Side-chain requirements of a nanobody directed at a DUF6129 protein

The target is a DUF6129 domain-containing protein from Alphaproteobacteria, possibly represented here by a single domain. Its site consists mainly of two loops bearing aromatic, aliphatic and acidic side chains.

Target sequence: MSDAAAFDLHRVDTPLIDDPLIDAVMARITADGVGEGAVMGLRKAWPDIHFTYCLDDDIWALEPYREARGFNIYLVTGRYHCLSFTGDIGDATGLVIASLDDGGGA

Starting nanobody: QVQLQESGGGLVQAGGSLRLSCAASGSTSSINIMGWYRQAPGKEREFVAAILSDGTTNYADSVKGRFTISRDNAKNTVYLQMNSLKPEDTAVYYCAVSAGLQLGPGYWGQGTQVTVSS

Here is the predicted structure of the unmutated complex.
């Protein structure tokens, strides 16, 4: 149906995630503790952003976008049909919160 | 379901070059990460290099500056250009891929032997 010939694609590709948002996400995880409960809170606070929780040891071949005490952050995008990892924050639509093992969790 | 076909291995003198290829077939539309591992005799399998569909790359320290990973998304094929080869690079090289948010390699090739003689 509708066809917006010649419209400027950068205007419809406004980033959902920027570094200040990731700072806020990290601060909340630090305050709440790394785990599914914190991630459920993230989904409520930022309902338009995809959040996935996993163990960092399950991720292969990627360097984290951010490192923190107890967890790493990776970028994902769903802009091109399916969710996938990305190295480009300008395309990111979600974050993976990857837990690092600590002495308390065994 | 994804099948991987590796090629390009062989015997080469130290200082030489080889180019490995790995073509993916089957349910390939969701493949995001393609990469290479290697395993030398008596050693554990180790990461070599990987490339995301957006072109982001990562290399093991031992190969940086000597190896280059690339991919042709239209052919679902990943390449590993190996330059300045050393006897220490002798190993079976395995292609590995994962799809979507699959966290580890979901599919492995059969491996291709690379032997670097001094």
């Amino acid at each position: 149906m509708s066809d917006a010939a010649a419209f400027d694609l950068h205007r419809v590709d406004t980033p959902l995630i920027d570094d200040p948002l990731i700072d806020a996400v990290m601060a909340r995880i630090t305050a709440d503790g790394v785990g599914e409960g914190a991630v459920m809170g993230l989904r409520k606070a930022w309902p338009d952003i995809h959040f996935t929780y996993c163990l960092d040891d399950d991720i292969w071949a990627l360097e984290p976008y951010r490192e923190a005490r107890g967890f790493n952050i990776y970028l994902v995008t769903g802009r091109y049909h399916c969710l996938s990892f990305t190295g480009d924050i300008g395309d990111a639509t979600g974050l993976v919160i990857a837990s690092l093992d600590d002495g308390g969790g065994a | 379901q994804v099948q991987l076909q590796e090629s390009g291995g062989g015997l080469v003198q130290a200082g030489g070059s080889l180019r490995l290829s790995c073509a993916a077939s089957g349910s390939t539309s969701s493949i995001n990460i393609m990469g290479w591992y290697r395993q030398a005799p008596g050693k554990e399998r180790e990461f070599v290099a990987a490339i995301l569909s957006d072109g982001t790359t990562n290399y093991a320290d031992s190969v940086k500056g000597r190896f280059t990973i690339s991919r042709d998304n239209a052919k679902n094929t990943v390449y590993l250009q190996m330059n300045s080869l050393k006897p220490e690079d002798t190993a079976v090289y395995y292609c590995a891929v994962s799809a979507g948010l699959q966290l580890g390699p979901g599919y492995w090739g059969q491996g291709t032997q690379v032997t670097v003689s001094s």

All structures and binding outcomes here are computed predictions, not experimental measurements. Residues are numbered sequentially along each chain, without an antibody scheme. Each round mutates the parent, meaning the best nanobody so far.

Round 1 introduces L52H in CDR2, where Leu52 rests against target Leu62, Phe85 and Thr86. The variant shows a predicted loss of affinity. No reliable binding pose emerges, but a polar ring may suit this largely hydrophobic patch poorly.

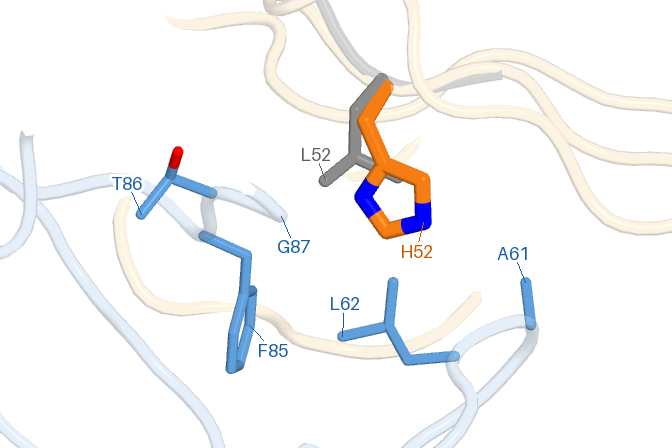
L52H laid onto the parent's pose near target Leu62, Phe85 and Thr86, with the old side chain gray, the new one orange and target residues blue. Here and below, any dashes link polar atoms that lie close in one sampled model; only those that persist from model to model count as bonds in the text.

Round 2 pairs G100E with L101I in CDR3. Gly100 grazes target Leu83, Ser84 and Phe85, while Leu101 lies against these and Val76. Applied to this binder, the pair is predicted to be detrimental. The pose is uncertain, and either the added charge or the altered branching could be responsible.

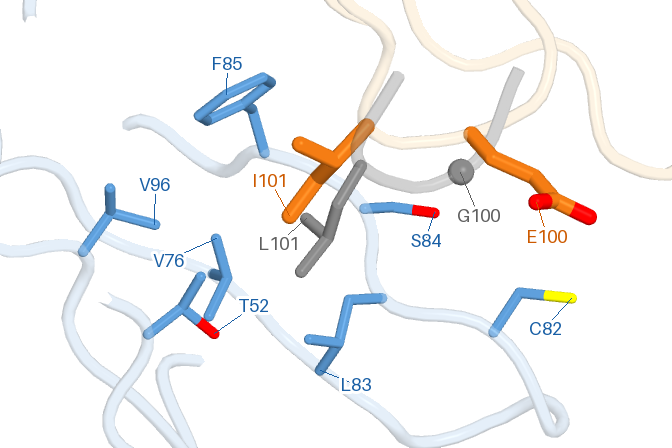
G100E and L101I beside target Val76, Leu83, Ser84 and Phe85.

Round 3 combines D54T and S98L. Asp54 hydrogen-bonds to target Thr86 and the Gly87 backbone, and Ser98 to target Trp60. Predicted affinity is lower than the parent's. The variant cannot be placed with confidence, though disruption of either set of bonds is a plausible cause.

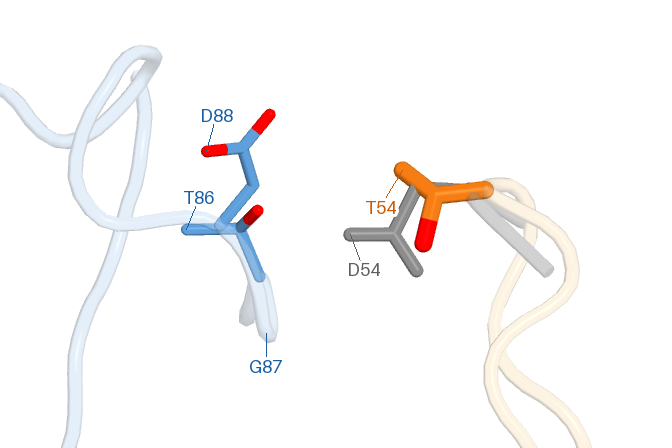
D54T laid onto the parent's pose near target Thr86, Gly87 and Asp88.

Round 4 makes I33S and P105M. Both original residues contact target Trp60, and Ile33 also meets target Leu62. The result is a loss in predicted affinity. With no dependable pose, poorer packing around the tryptophan remains a conjecture.

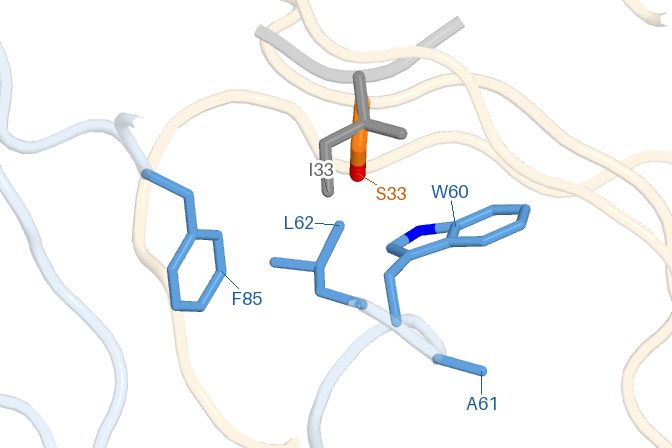
I33S near target Trp60, Leu62 and Phe85.

Round 5 tests L103H. Leu103 touches target Cys54, Asp58 and Phe85 and shares a backbone hydrogen bond with target Trp60. The mutation is predicted to be neutral for binding, so the starting design remains the parent. His103 keeps only the contact with target Asp58, while binder Asn58 gains one with target Glu63. The contacts do not explain why the losses cost so little.

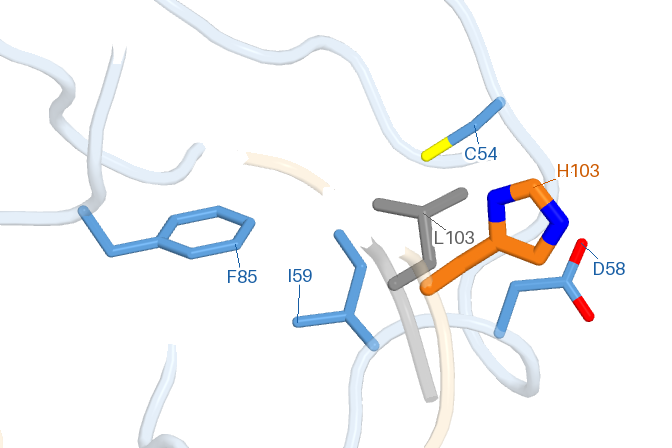
L103H among target Cys54, Asp58, Ile59 and Phe85.

Round 6 applies G100A to the glycine that skims target Leu83, Ser84 and Phe85. Modelled affinity is higher, and the variant becomes the parent. Ala100 settles against target Ser84. Binder Leu101 exchanges its contact there for a backbone bond with target Leu83, and Leu103 leaves target Phe85. Alanine may restrict the loop to a shape suited to backbone pairing.

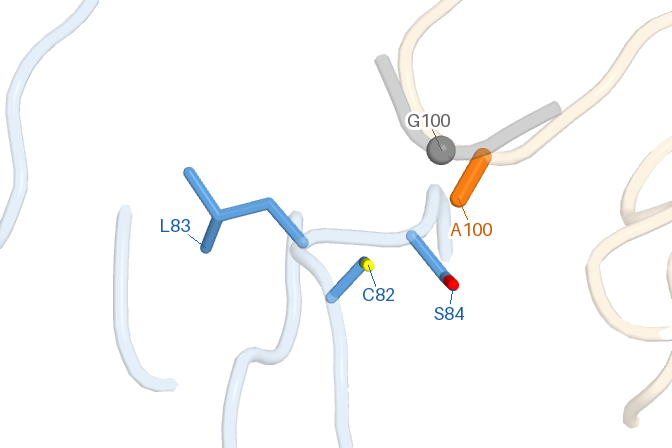
G100A beside target Cys82, Leu83 and Ser84.

Round 7 introduces N58H in CDR2, where Asn58 bonds to the backbone of target Ala61 and touches target Glu63. The variant brings a predicted affinity gain and is carried forward. His58 lies against target Leu62 and bonds to the Glu63 backbone. Among several shifts elsewhere, binder Lys64 forms a salt bridge with target Glu63, and Ala50 moves from target Ala61 to Trp60. The ring probably helps by combining packing with hydrogen bonding.

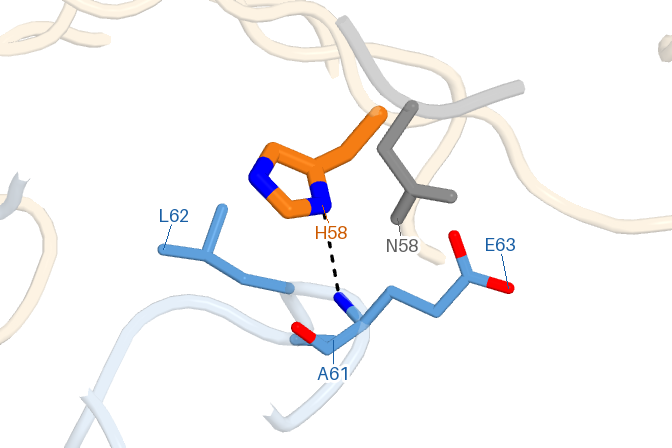
N58H beside target Ala61, Leu62 and Glu63.

Round 8 makes L52G at the leucine now resting on target Phe85 and Thr86. The mutation is predicted to be strongly detrimental. No trustworthy pose results, but together with L52H it suggests that this position needs nonpolar bulk.

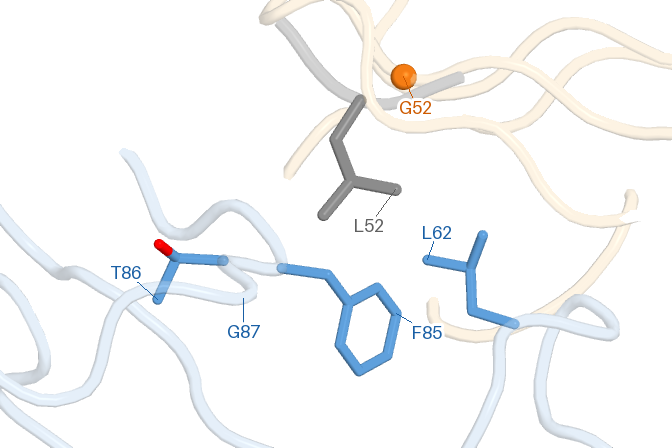
L52G near target Leu62, Phe85 and Thr86.

Round 9 tests L101F, where Leu101 contacts target His81, Cys82 and Leu83. Predicted affinity is similar, and the parent stands. Phe101 touches target Leu83 and bonds to it backbone to backbone, an interaction that may gain little from a larger side chain.

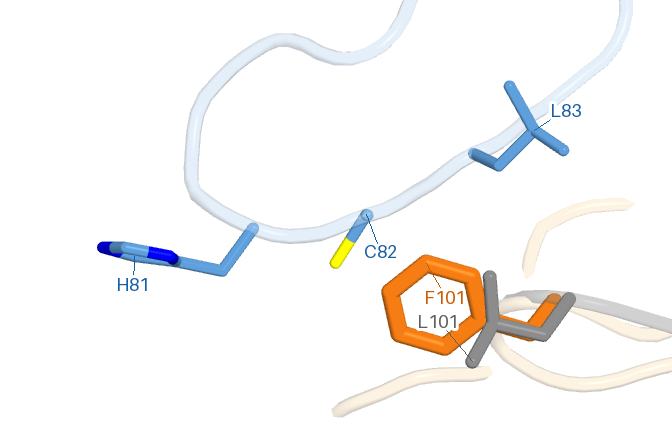
L101F beside target His81, Cys82 and Leu83.

Round 10 joins A50I and L103F. Ala50 touches target Trp60, while Leu103 pairs with that residue's backbone and contacts target Ile59, Phe85 and Val96. The variant shows a large predicted loss of affinity. Its pose is unresolved, and either larger side chain might crowd the interface.

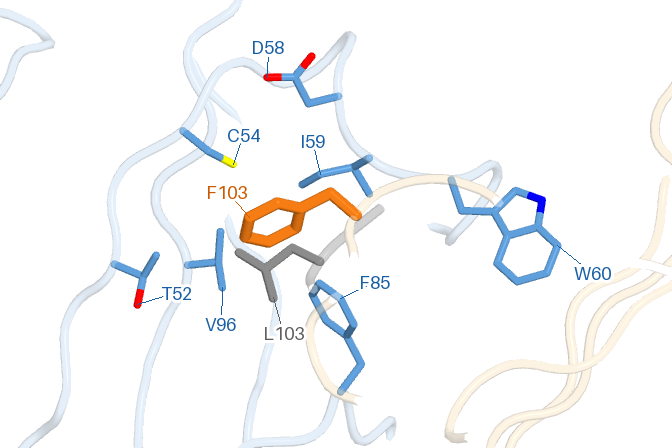
L103F among target Ile59, Trp60, Phe85 and Val96.

Round 11 combines H58R and P105I. His58 engages target Leu62 and Glu63, and Pro105 lies on target Trp60. Together they are predicted to harm binding severely. No reliable structure shows why, although arginine may fit less well than a compact ring, or CDR3 may need proline's rigidity.

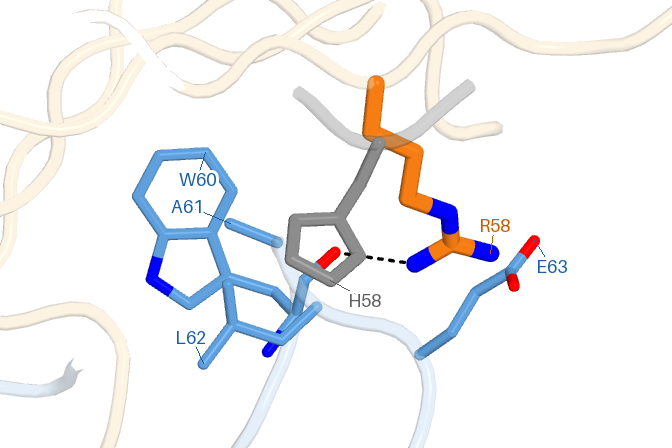
H58R near target Ala61, Leu62 and Glu63.

Round 12 makes L101N and G104R. Leu101 lies along target His81 to Leu83, and Gly104 only brushes target Asp58 to Trp60. Predicted affinity is higher, and both mutations enter the parent. Asn101 keeps the backbone pairing with target Leu83 and adds a side-chain bond to that backbone. Arg104 forms a salt bridge with target Asp58, and binder Tyr37 bonds to the target Ala61 backbone. These polar links probably explain the gain, but neither mutation can be credited alone.

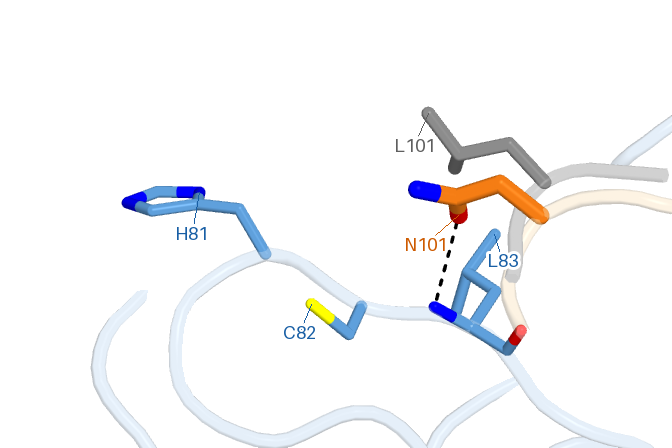
L101N beside target His81, Cys82 and Leu83.

Round 13 introduces S98Q at the serine that both touches and hydrogen-bonds to target Trp60. The outcome is a large loss in predicted affinity. Gln98 bonds instead to the backbone of target Leu83, and binder Asn101 loses its backbone pairing there. The longer side chain appears to unsettle the hold on both target loops.

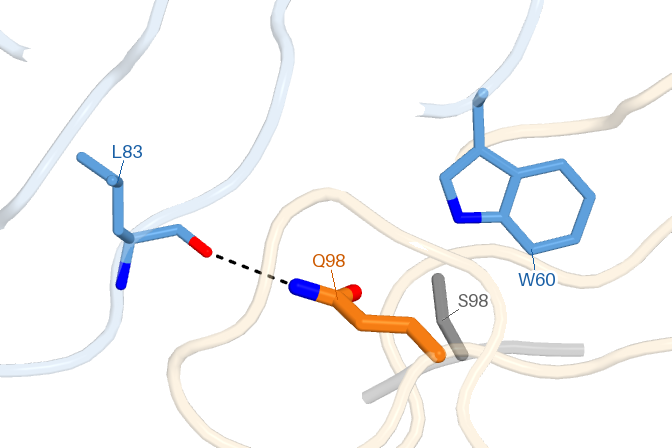
S98Q with target Trp60 and Leu83.

Round 14 pairs N101D with L103E. Asn101 bonds to target Leu83, and Leu103 contacts target Ile59 and Phe85. Applied to this parent, the pair is predicted to be highly detrimental. The pose is uncertain, but aspartate lacks asparagine's side-chain hydrogen-bond donor, and glutamate would bring charge to a hydrophobic patch on an already acidic target.

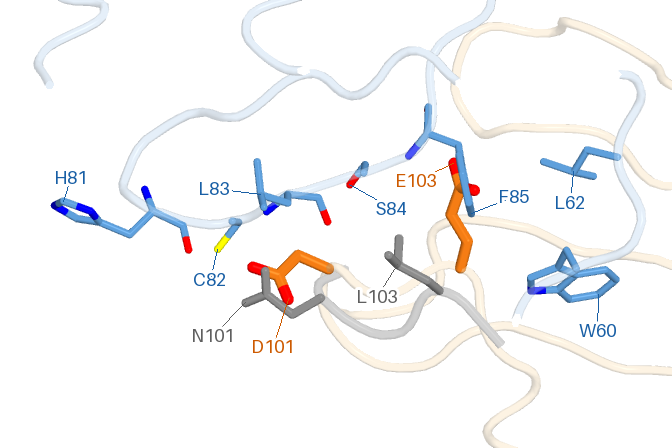
N101D and L103E laid onto the parent's pose near target Trp60, Leu83 and Phe85.

Round 15 combines L103F and P105L, replacing the leucine against target Ile59 and Phe85 and the proline against target Trp60. Computed affinity is far lower than the parent's. Phe103 reaches target Thr52, Val76, Leu83, Phe85 and Val96 but loses the backbone bond to Trp60, which binder Leu105 still touches. Either mutation may distort CDR3 in a way that broader packing cannot offset.

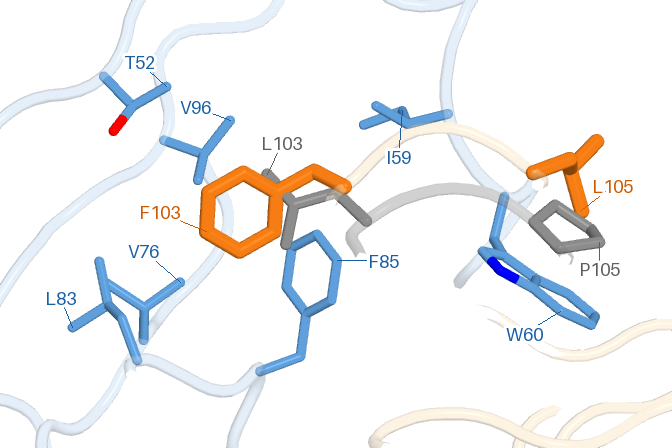
L103F and P105L among target Trp60, Val76, Phe85 and Val96.

Round 16 makes N32T and I33V in CDR1. Asn32 touches target Ser84 and bonds to the Phe85 backbone, while Ile33 contacts target Trp60 and Phe85. The variant yields a predicted affinity gain and becomes the parent. Thr32 retains only target Ser84 and Val33 only target Trp60, which binder Phe47 no longer touches. These reduced contacts do not account for the improvement.

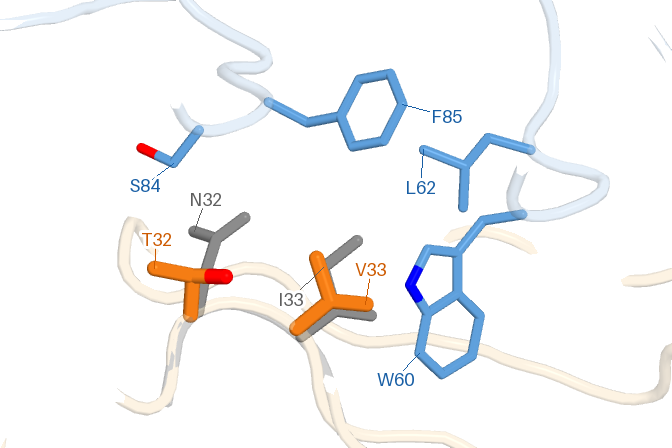
N32T and I33V near target Trp60, Ser84 and Phe85.

Round 17 tests V33T with L103Q. Val33 rests on target Trp60, and Leu103 on target Ile59 and Phe85. The combination is predicted to weaken binding greatly. Both new residues preserve the old contacts, although binder His58 loses a hydrogen bond to target Glu63. Burying polar groups against nonpolar surfaces may be costly, but the tolerance of L103H cautions against blaming position 103 alone.

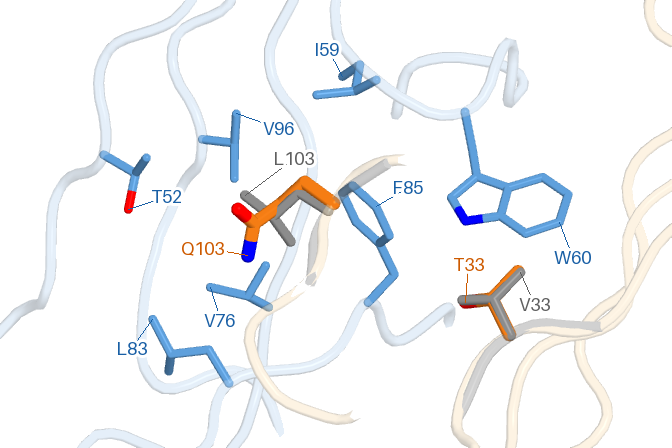
V33T and L103Q among target Ile59, Trp60 and Phe85.

The best design is that of round 16, which carries N32T, I33V, N58H, G100A, L101N and G104R. It is predicted to bind far better than the starting nanobody, and its interface is modelled with confidence.

Final nanobody: QVQLQESGGGLVQAGGSLRLSCAASGSTSSITVMGWYRQAPGKEREFVAAILSDGTTHYADSVKGRFTISRDNAKNTVYLQMNSLKPEDTAVYYCAVSAANQLRPGYWGQGTQVTVSS

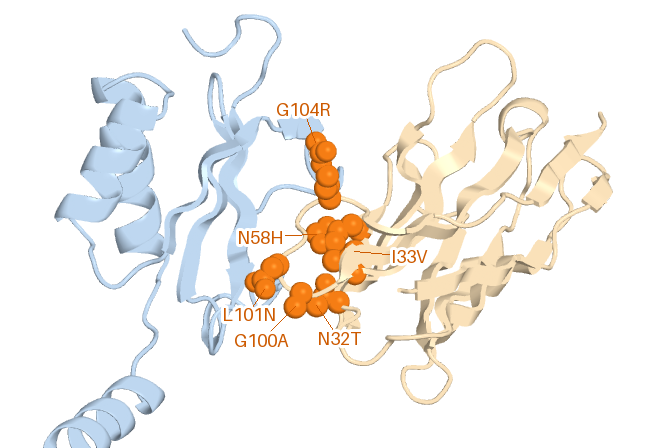
The final complex, with the target pale blue, the binder pale orange and side chains that differ from the start as orange spheres.

The predictions favor a binder that surrounds target Trp60 with Tyr37 and the compact Val33, Ala50, Ala96, Ser98 and Pro105, the serine supplying a hydrogen bond. Leucines at binder positions 52 and 103 cover target Phe85, although histidine at 103 is tolerated in the starting design. Thr32 and Ala100 provide small side chains against the same target loop.

Around this core, the preferred contacts are polar. Binder Asp54 bonds to target Thr86 and Gly87, His58 and Lys64 engage target Glu63, Asn101 bonds to the target backbone at His81 and Leu83, and Arg104 pairs with target Asp58.

The predictions most directly disfavor removing nonpolar bulk at binder position 52 and lengthening Ser98. Paired mutations argue, less conclusively, against acidic residues at 100, 101 and 103, polar residues at 33, phenylalanine at 103 and replacement of Pro105.